# Editing a nanobody against a bacterial translation elongation factor-like protein

Our target is a bacterial translation elongation factor-like protein: MFSEGVRSDQVVGEITHFFPRIQVVVVKMLKGSMRMGDRVRIKGKTTDFTQPVRSMQIESVDVKVVRKGQIIGLKVEQEARVGDKVYKLP

Our starting binder is a 119-residue nanobody: QVQLVESGGGLVQAGGSLRLSCAASGIDFEEMVMGWYRQAPGKERELVAGIIASPVISYYADSVKGRFTISRDNAKNTVYLQMNSLKPEDTAVYYCAAGPDDDYDYDYWGQGTQVTVSS

Structure prediction before any mutation:
């Protein structure tokens, strides 16, 4: 069974902060890219959910693509925790 | 001693603009999430806009997105709310808030400034 589904080469970022009222996480992009409409999995010890990328910001500006090295705000559909990983799904 | 002092409220016609200011003192301004909340008579206080210091991230209630702009001036320890295309439903007391996180229990609140939008 392929229930784990996520490989390390799909990791694109790590969550460094969560703002619960606005449902936004700060993501440090670690490798690859993430685009509007991509499906992502946010996973950690107590967190595991998937969602489409619906909103991303860099420096208060909405962006459509983000890449390694950038620090971004990502709108999330569920709660996440510092240290959770962001995976880009095929 | 922490102080958040709002200014810039008043009476304005629908379609008009106002700019609110919140001067902060006694806090580590560059480390704080700053926000604007509003409360209309008989309604619960609601988030209008907020701005995170690092990285800089701004966010808005759906009802004001595209019309309101939040900004901060770290040199003046001041956060602003530019309100354009004002509507009667924007009528409320507007409060500045500051805290290390954007949760509902912000550490510090201003006294509020009245905004009244007439049709």
């Amino acid at each position: 069974m392929f229930s784990e589904g996520v490989r390390s080469d799909q990791v694109v970022g790590e969550i460094t902060h969560f703002f619960p009222r606005i449902q936004v996480v700060v993501v440090k992009m670690l490798k690859g890219s993430m685009r509007m409409g991509d499906r992502v999995r946010i996973k950690g010890k107590t967190t595991d959910f998937t969602q489409p990328v619906r909103s991303m910001q860099i420096e208060s500006v909405d962006v459509k693509v983000v890449r390694k090295g950038q620090i971004i705000g990502l709108k999330v559909e569920q709660e996440a925790r510092v240290g959770d990983k962001v995976y880009k799904l095929p | 001693q922490v102080q958040l002092v709002e200014s810039g409220g008043g009476l304005v016609q629908a379609g008009g603009s106002l700019r609110l200011s919140c001067a902060a003192s006694g806090i580590d301004f560059e480390e704080m999430v700053m926000g604007w909340y509003r409360q209309a008579p008989g309604k619960e206080r609601e988030l209008v806009a907020g701005i995170i210091a690092s990285p800089v991230i701004s966010y808005y209630a759906d009802s004001v997105k595209g019309r309101f702009t939040i900004s901060r001036d770290n040199a003046k320890n001041t956060v602003y709310l530019q309100m354009n295309s004002l509507k009667p439903e924007d009528t409320a007391v507007y409060y500045c808030a500051a805290g290390p996180d954007d949760d509902y229990d912000y550490d510090y609140w201003g006294q509020g400034t009245q905004v009244t939008v007439s049709s």

We number sequentially along each chain, without an antibody numbering scheme. The target site includes strand residues His17 to Phe19, Val24, Val26, Gln57, Ile71 and Gly73, helical Pro20, Arg21 and Ile22, and loop residues Glu59 and Ser60. The nanobody starts out meeting it mainly through CDR2, the second of its three binding loops. Nothing here is measured; all structures and outcomes are computed.

## S58H, Y59D and D101E

With S58H, Y59D and D101E, the binder ends up with worse predicted binding than the start. Originally, its Ser58 hydrogen-bonds to target Gln57 and Ser60, and its Tyr59 rests on target Ile22. The variant cannot be placed reliably, so we can only suspect that these contacts suffer.

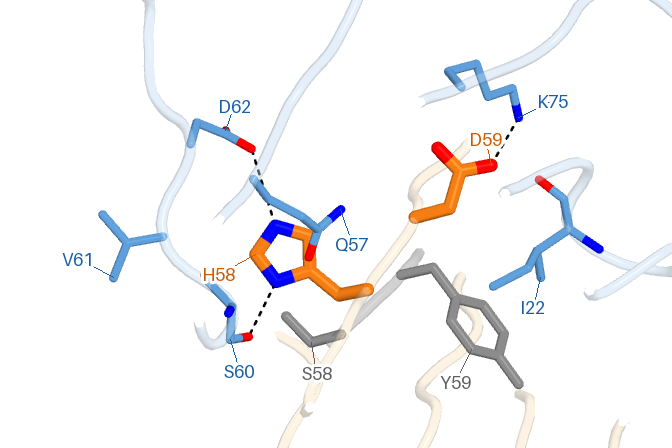
S58H and Y59D near target Ile22, Gln57 and Ser60, with old side chains gray, new ones orange and target residues blue. Throughout, dashed lines are the polar contacts of just the one model drawn; the text follows the consensus of the predictions, so the two can differ.

## Y59D, D101G and D102R

If we apply Y59D, D101G and D102R, binding is expected to go down. Binder Asp101 and Asp102 only graze the target beforehand. No dependable pose emerges, but trading a tyrosine ring for a charge beside the target's greasy Ile22 is a plausible cost.

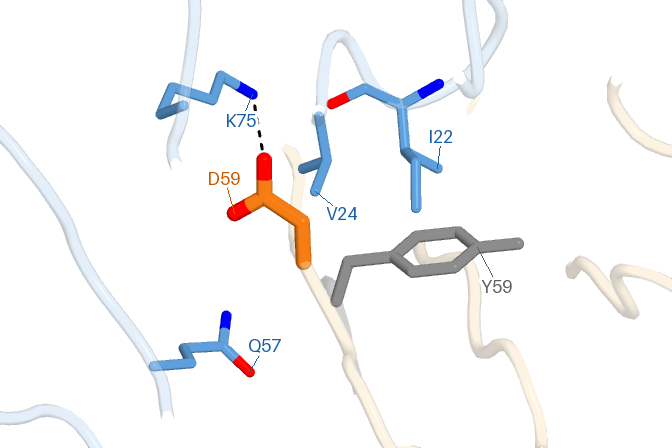
Y59D near target Ile22 and Val24.

## P55I, Y59W and D101L

After P55I, Y59W and D101L, the modelled interface is plausibly less stable, so the start remains the running best. Binder Pro55 ordinarily lies against target Val26 and Ile71. All three replacements are hydrophobic, yet the placement becomes uncertain, suggesting that shape matters too.

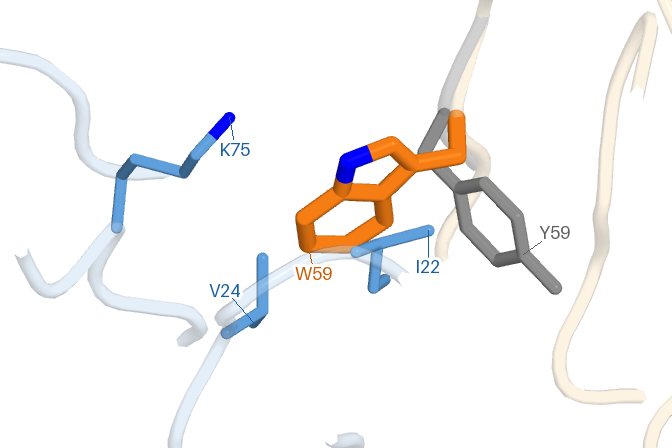
Y59W, overlaid on the earlier pose, near target Ile22 and Val24.

## I52T, S58T and Y104F

Consider I52T, S58T and Y104F. Predicted affinity is raised, and we keep all three. In CDR3, Phe104 settles against target Arg21, which the tyrosine only brushed; an aromatic face suits arginine's flat, charged end. Binder Thr52 holds target Phe19 but releases Ile22, while binder Thr58 bonds to target Gln57 and no longer Ser60. Binder Ile57 also gains target Phe19, so we cannot credit any single change.

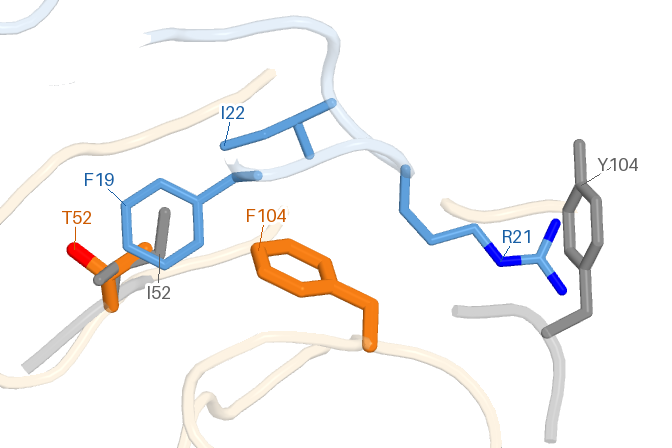
Y104F and I52T near target Phe19, Arg21 and Ile22, with the old binder overlaid on the new pose.

## M34L and V56K

As for M34L and V56K, the binder ends up with better predicted binding, and both carry forward. Its Lys56 keeps valine's backbone hydrogen bond with target Ser60 and also lies against Glu59, where opposite charges may help. Binder position 34 makes no lasting contact either way, though an internal effect is possible.

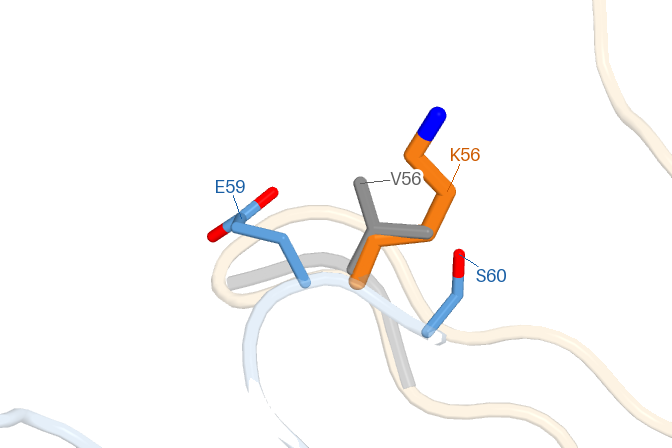
V56K beside target Glu59 and Ser60.

## P55D, K56Y and D105K

If we make P55D, K56Y and D105K, predicted binding drops sharply. Without a trustworthy pose, we reason from the running best: the edits would put a charge against the target's nonpolar Val26 and Ile71 and remove the positive charge beside its Glu59.

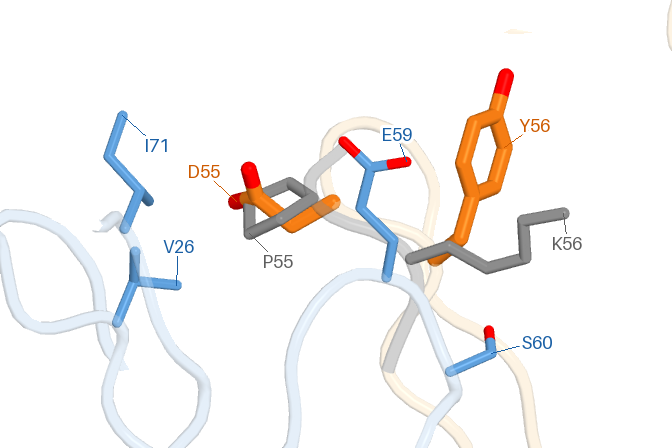
K56Y and P55D near target Val26, Glu59, Ser60 and Ile71.

## D103N and Y106L

The computed interface after D103N and Y106L is plausibly more stable, and this variant becomes the running best. Where aspartate hardly reached the target, binder Asn103 meets target Pro20 and hydrogen-bonds to the Arg21 backbone. Binder Leu106 gives up tyrosine's faint contact, and binder Lys56 gains a backbone hydrogen bond to target Glu59. Either edit may help the loops settle.

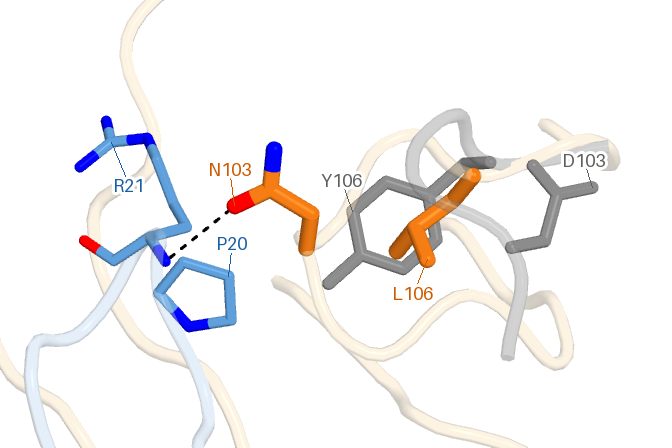
D103N and Y106L near target Pro20 and Arg21, with the old binder overlaid on the new pose.

## T52V and Y59L

Now consider T52V and Y59L. Relative to the running best, predicted affinity is greatly lowered. Binder Thr52 and Tyr59 normally touch target Phe19 and Ile22, respectively. Losing threonine's hydroxyl or tyrosine's broad ring could matter, but the variant's position is too uncertain to tell.

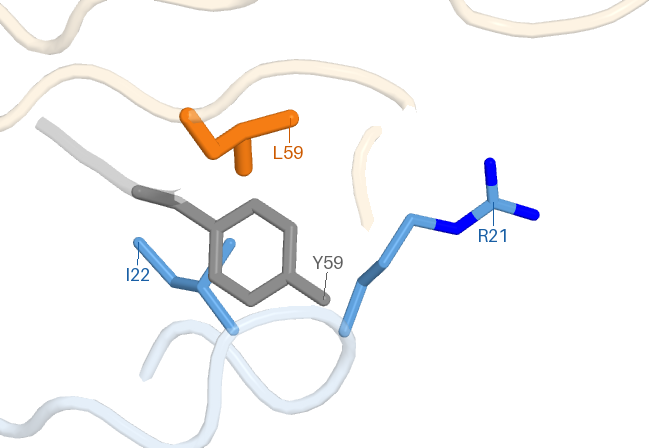
Y59L near target Arg21 and Ile22.

## K56H and I57P

With K56H and I57P, the binder ends up binding far worse in the prediction, with no clear placement. In the running best, its Ile57 covers target Phe19, Val24 and Gly73. Proline might fill that space poorly and distort the neighbouring backbone hydrogen bonds, while histidine largely gives up lysine's charge.

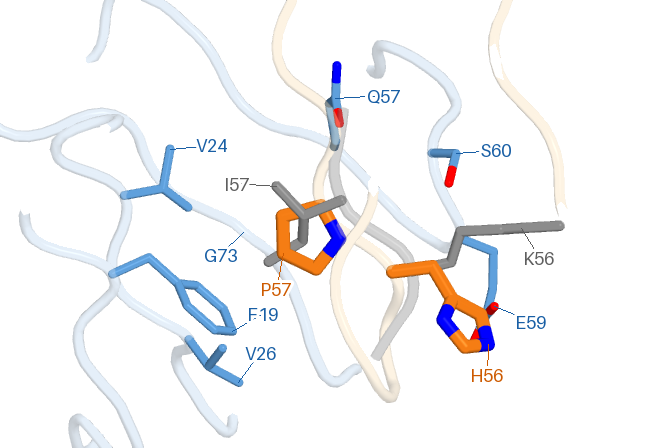
I57P and K56H near target Phe19, Val24, Glu59, Ser60 and Gly73.

## D28T, V33I and P100Q

If we apply D28T, V33I and P100Q, binding is expected to go up, and we keep all three. In CDR1, Ile33 reaches target Phe19, whereas the running best's shorter valine has no consistent contact. That extra carbon is a likely contributor, though untested alone. Binder positions 28 and 100 make no regular contact before or after.

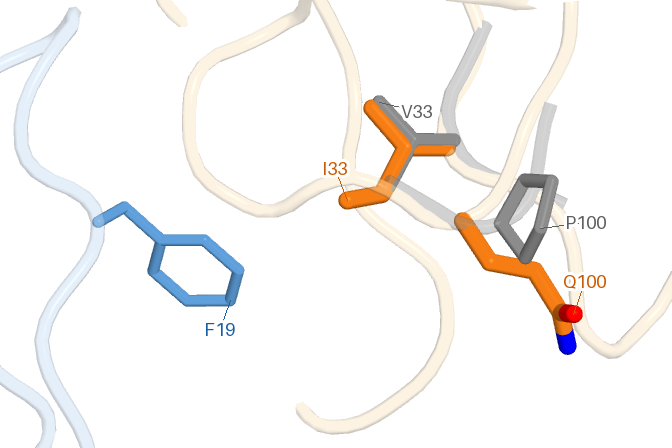
V33I and P100Q, shown with target Phe19.

## T52E, P55S and Y59P

After T52E, P55S and Y59P, the modelled interface is plausibly much less stable. The replaced residues all meet hydrophobic target side chains: Phe19, Val26, Ile71 and Ile22. A charge, a small polar group and a backbone-restricting proline seem poor substitutes, though we have no reliable pose to check.

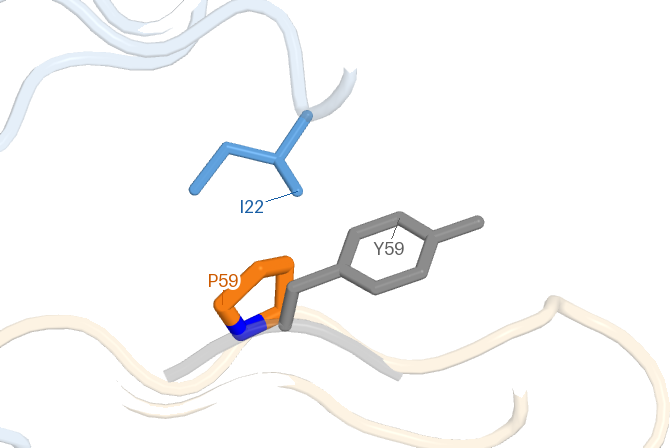
Y59P, overlaid on the earlier pose, beside target Ile22.

## P55S, T58K and F104L

Take P55S, T58K and F104L. Computed affinity is much lowered, and the binder shifts. Its Ser55 loses proline's hold on target Val26 and Ile71. Its Lys58 keeps the backbone bond to target Gln57 but loses threonine's additional one. Its Leu104 stays on target Arg21 while trading Ile22 for Pro20. Any of these could contribute.

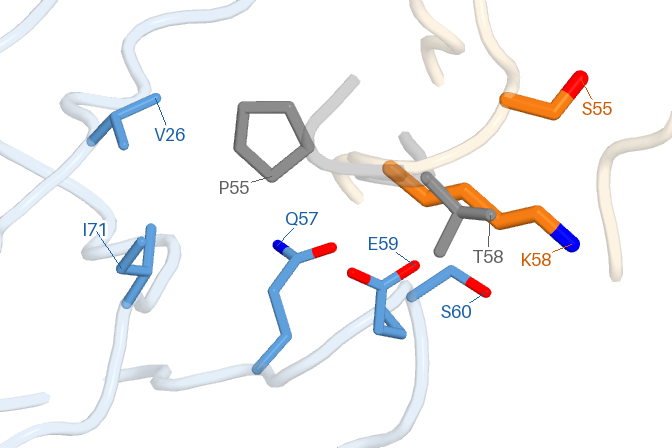
T58K and P55S near target Val26, Gln57, Ser60 and Ile71.

## I57V, T58S and D102S

As for I57V, T58S and D102S, predicted binding ends up worse. Binder Val57 retains target Val24 but loses Phe19 and Gly73. Binder Ser102, like aspartate, touches target Phe19 and hydrogen-bonds to His17, but no longer nestles against that histidine. Binder Ser58 still bonds to target Gln57, so lost packing seems the likelier cause.

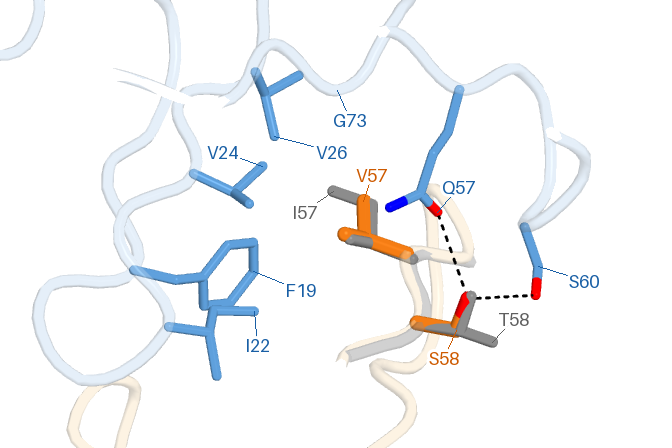
I57V and T58S near target Phe19, Val24, Gln57, Ser60 and Gly73.

## T58S and Q100N

If we make T58S and Q100N, predicted binding stays about flat, and the running best stands. Binder Ser58 keeps the backbone bond to target Gln57 and moves its other hydrogen bond to Ser60, apparently an even trade. Binder position 100 stays off the interface. This suggests that the previous variant suffers mainly from I57V, D102S or both.

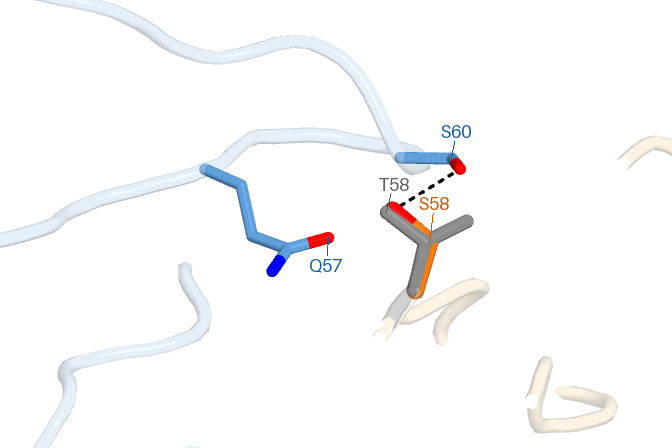
T58S beside target Gln57 and Ser60.

## T58S and N103D

The modelled interface after T58S and N103D is plausibly as stable as before, and neither edit is kept. Binder Ser58 makes the same trade. Binder Asp103 loses packing against target Pro20 and Arg21 but keeps the bond to the Arg21 backbone, which may matter more.

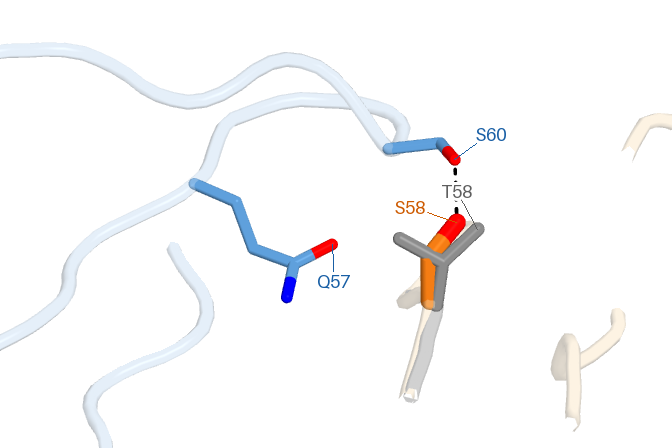
T58S with target Gln57 and Ser60.

## P55N, I57F and D102F

Consider P55N, I57F and D102F. Predicted affinity is sharply lowered, and no convincing pose appears. Asparagine is polar for the target's Val26 and Ile71 patch. Phenylalanine may be too bulky at binder position 57, and at 102 it cannot reproduce aspartate's hydrogen bond to target His17.

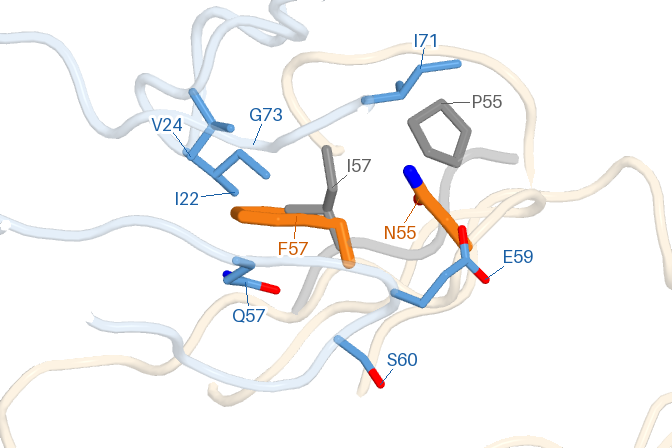
I57F and P55N, overlaid on the earlier pose, near target Val24, Ile71 and Gly73.

## T52I, P55S and N103T

With T52I, P55S and N103T, the binder ends up with far worse predicted binding. Its Ile52 still meets target Phe19, but its Ser55 loses the packing against target Val26 and Ile71, and its Thr103 loses the bond to target Arg21. A new salt bridge from binder Lys56 to target Glu59 apparently cannot compensate.

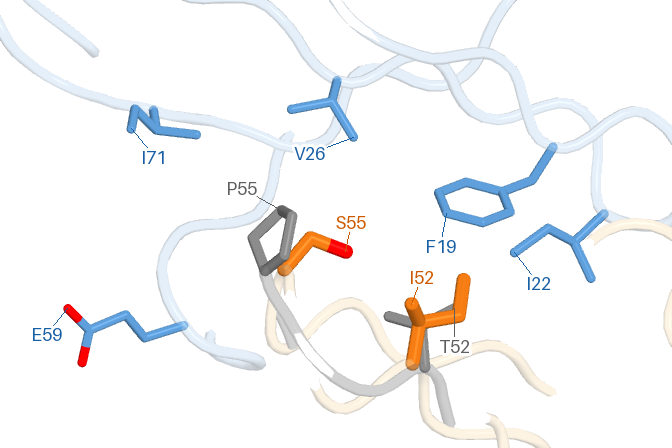
P55S and T52I near target Phe19, Val26 and Ile71.

## Y59V and F104Y

If we apply Y59V and F104Y, binding is expected to fall steeply. Binder Val59 still touches target Ile22, but binder Tyr104 leaves target Arg21 and Ile22 for Pro20. The whole nanobody shifts, and its Pro55 loses target Ile71. The added hydroxyl, the smaller side chain or both may unseat it.

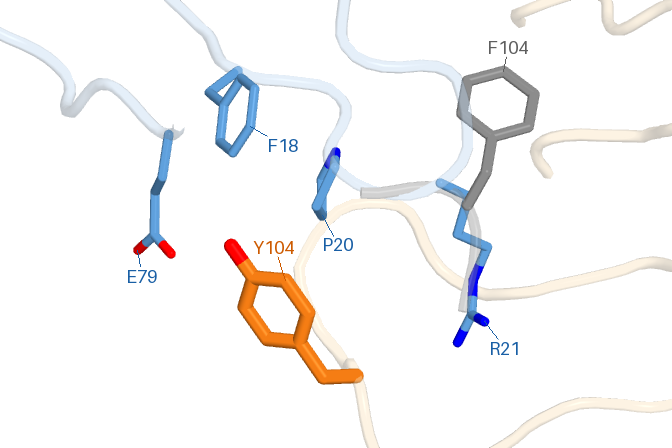
F104Y near target Pro20 and Arg21, with the old binder overlaid on the new pose.

## The resulting design

Our overall best carries D28T, V33I, M34L, I52T, V56K, S58T, P100Q, D103N, Y104F and Y106L. It has a confidently modelled interface and is predicted to bind far better than the start.

Here is its sequence: QVQLVESGGGLVQAGGSLRLSCAASGITFEEMILGWYRQAPGKERELVAGITASPKITYYADSVKGRFTISRDNAKNTVYLQMNSLKPEDTAVYYCAAGQDDNFDLDYWGQGTQVTVSS

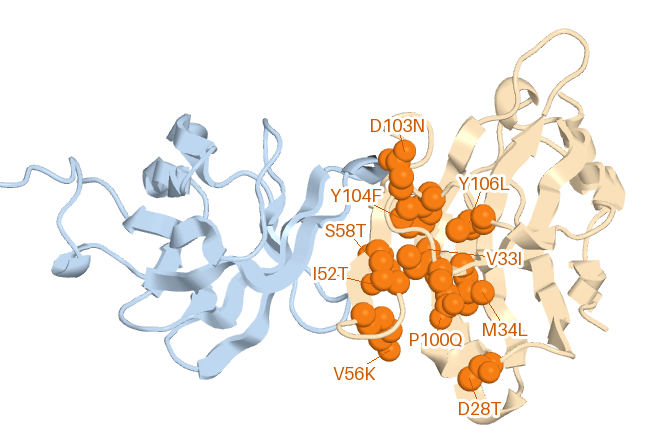
The final complex, target pale blue and binder pale orange, with side chains changed from the start as orange spheres.

## What this target wants

Because the edits come in groups, our preferences for single positions are inferences. The predictions favor closely fitted cover for the target's hydrophobic surface: binder Ile33 and Thr52 on target Phe19, binder Pro55 on target Val26 and Ile71, binder Ile57 across target Phe19, Val24 and Gly73, and binder Tyr59 on target Ile22. Binder Phe104 adds a nonpolar ring against target Ile22 and Arg21, with framework Leu47 also meeting that arginine.

Around this, they favor polar partners: binder Lys56 beside target Glu59 and Ser60 with its backbone bonds intact, threonine or serine at binder 58 for target Gln57, binder Asp102 for target His17, and asparagine or aspartate at binder 103 for the target's Arg21 backbone.

They disfavor every variant that replaces binder Pro55, Ile57, Tyr59, Asp102 or Phe104. So avoid putting charged or polar groups at binder 55 and 59, and avoid resizing the hydrophobic side chains at 55, 57, 59 and 104, even when the swap looks conservative.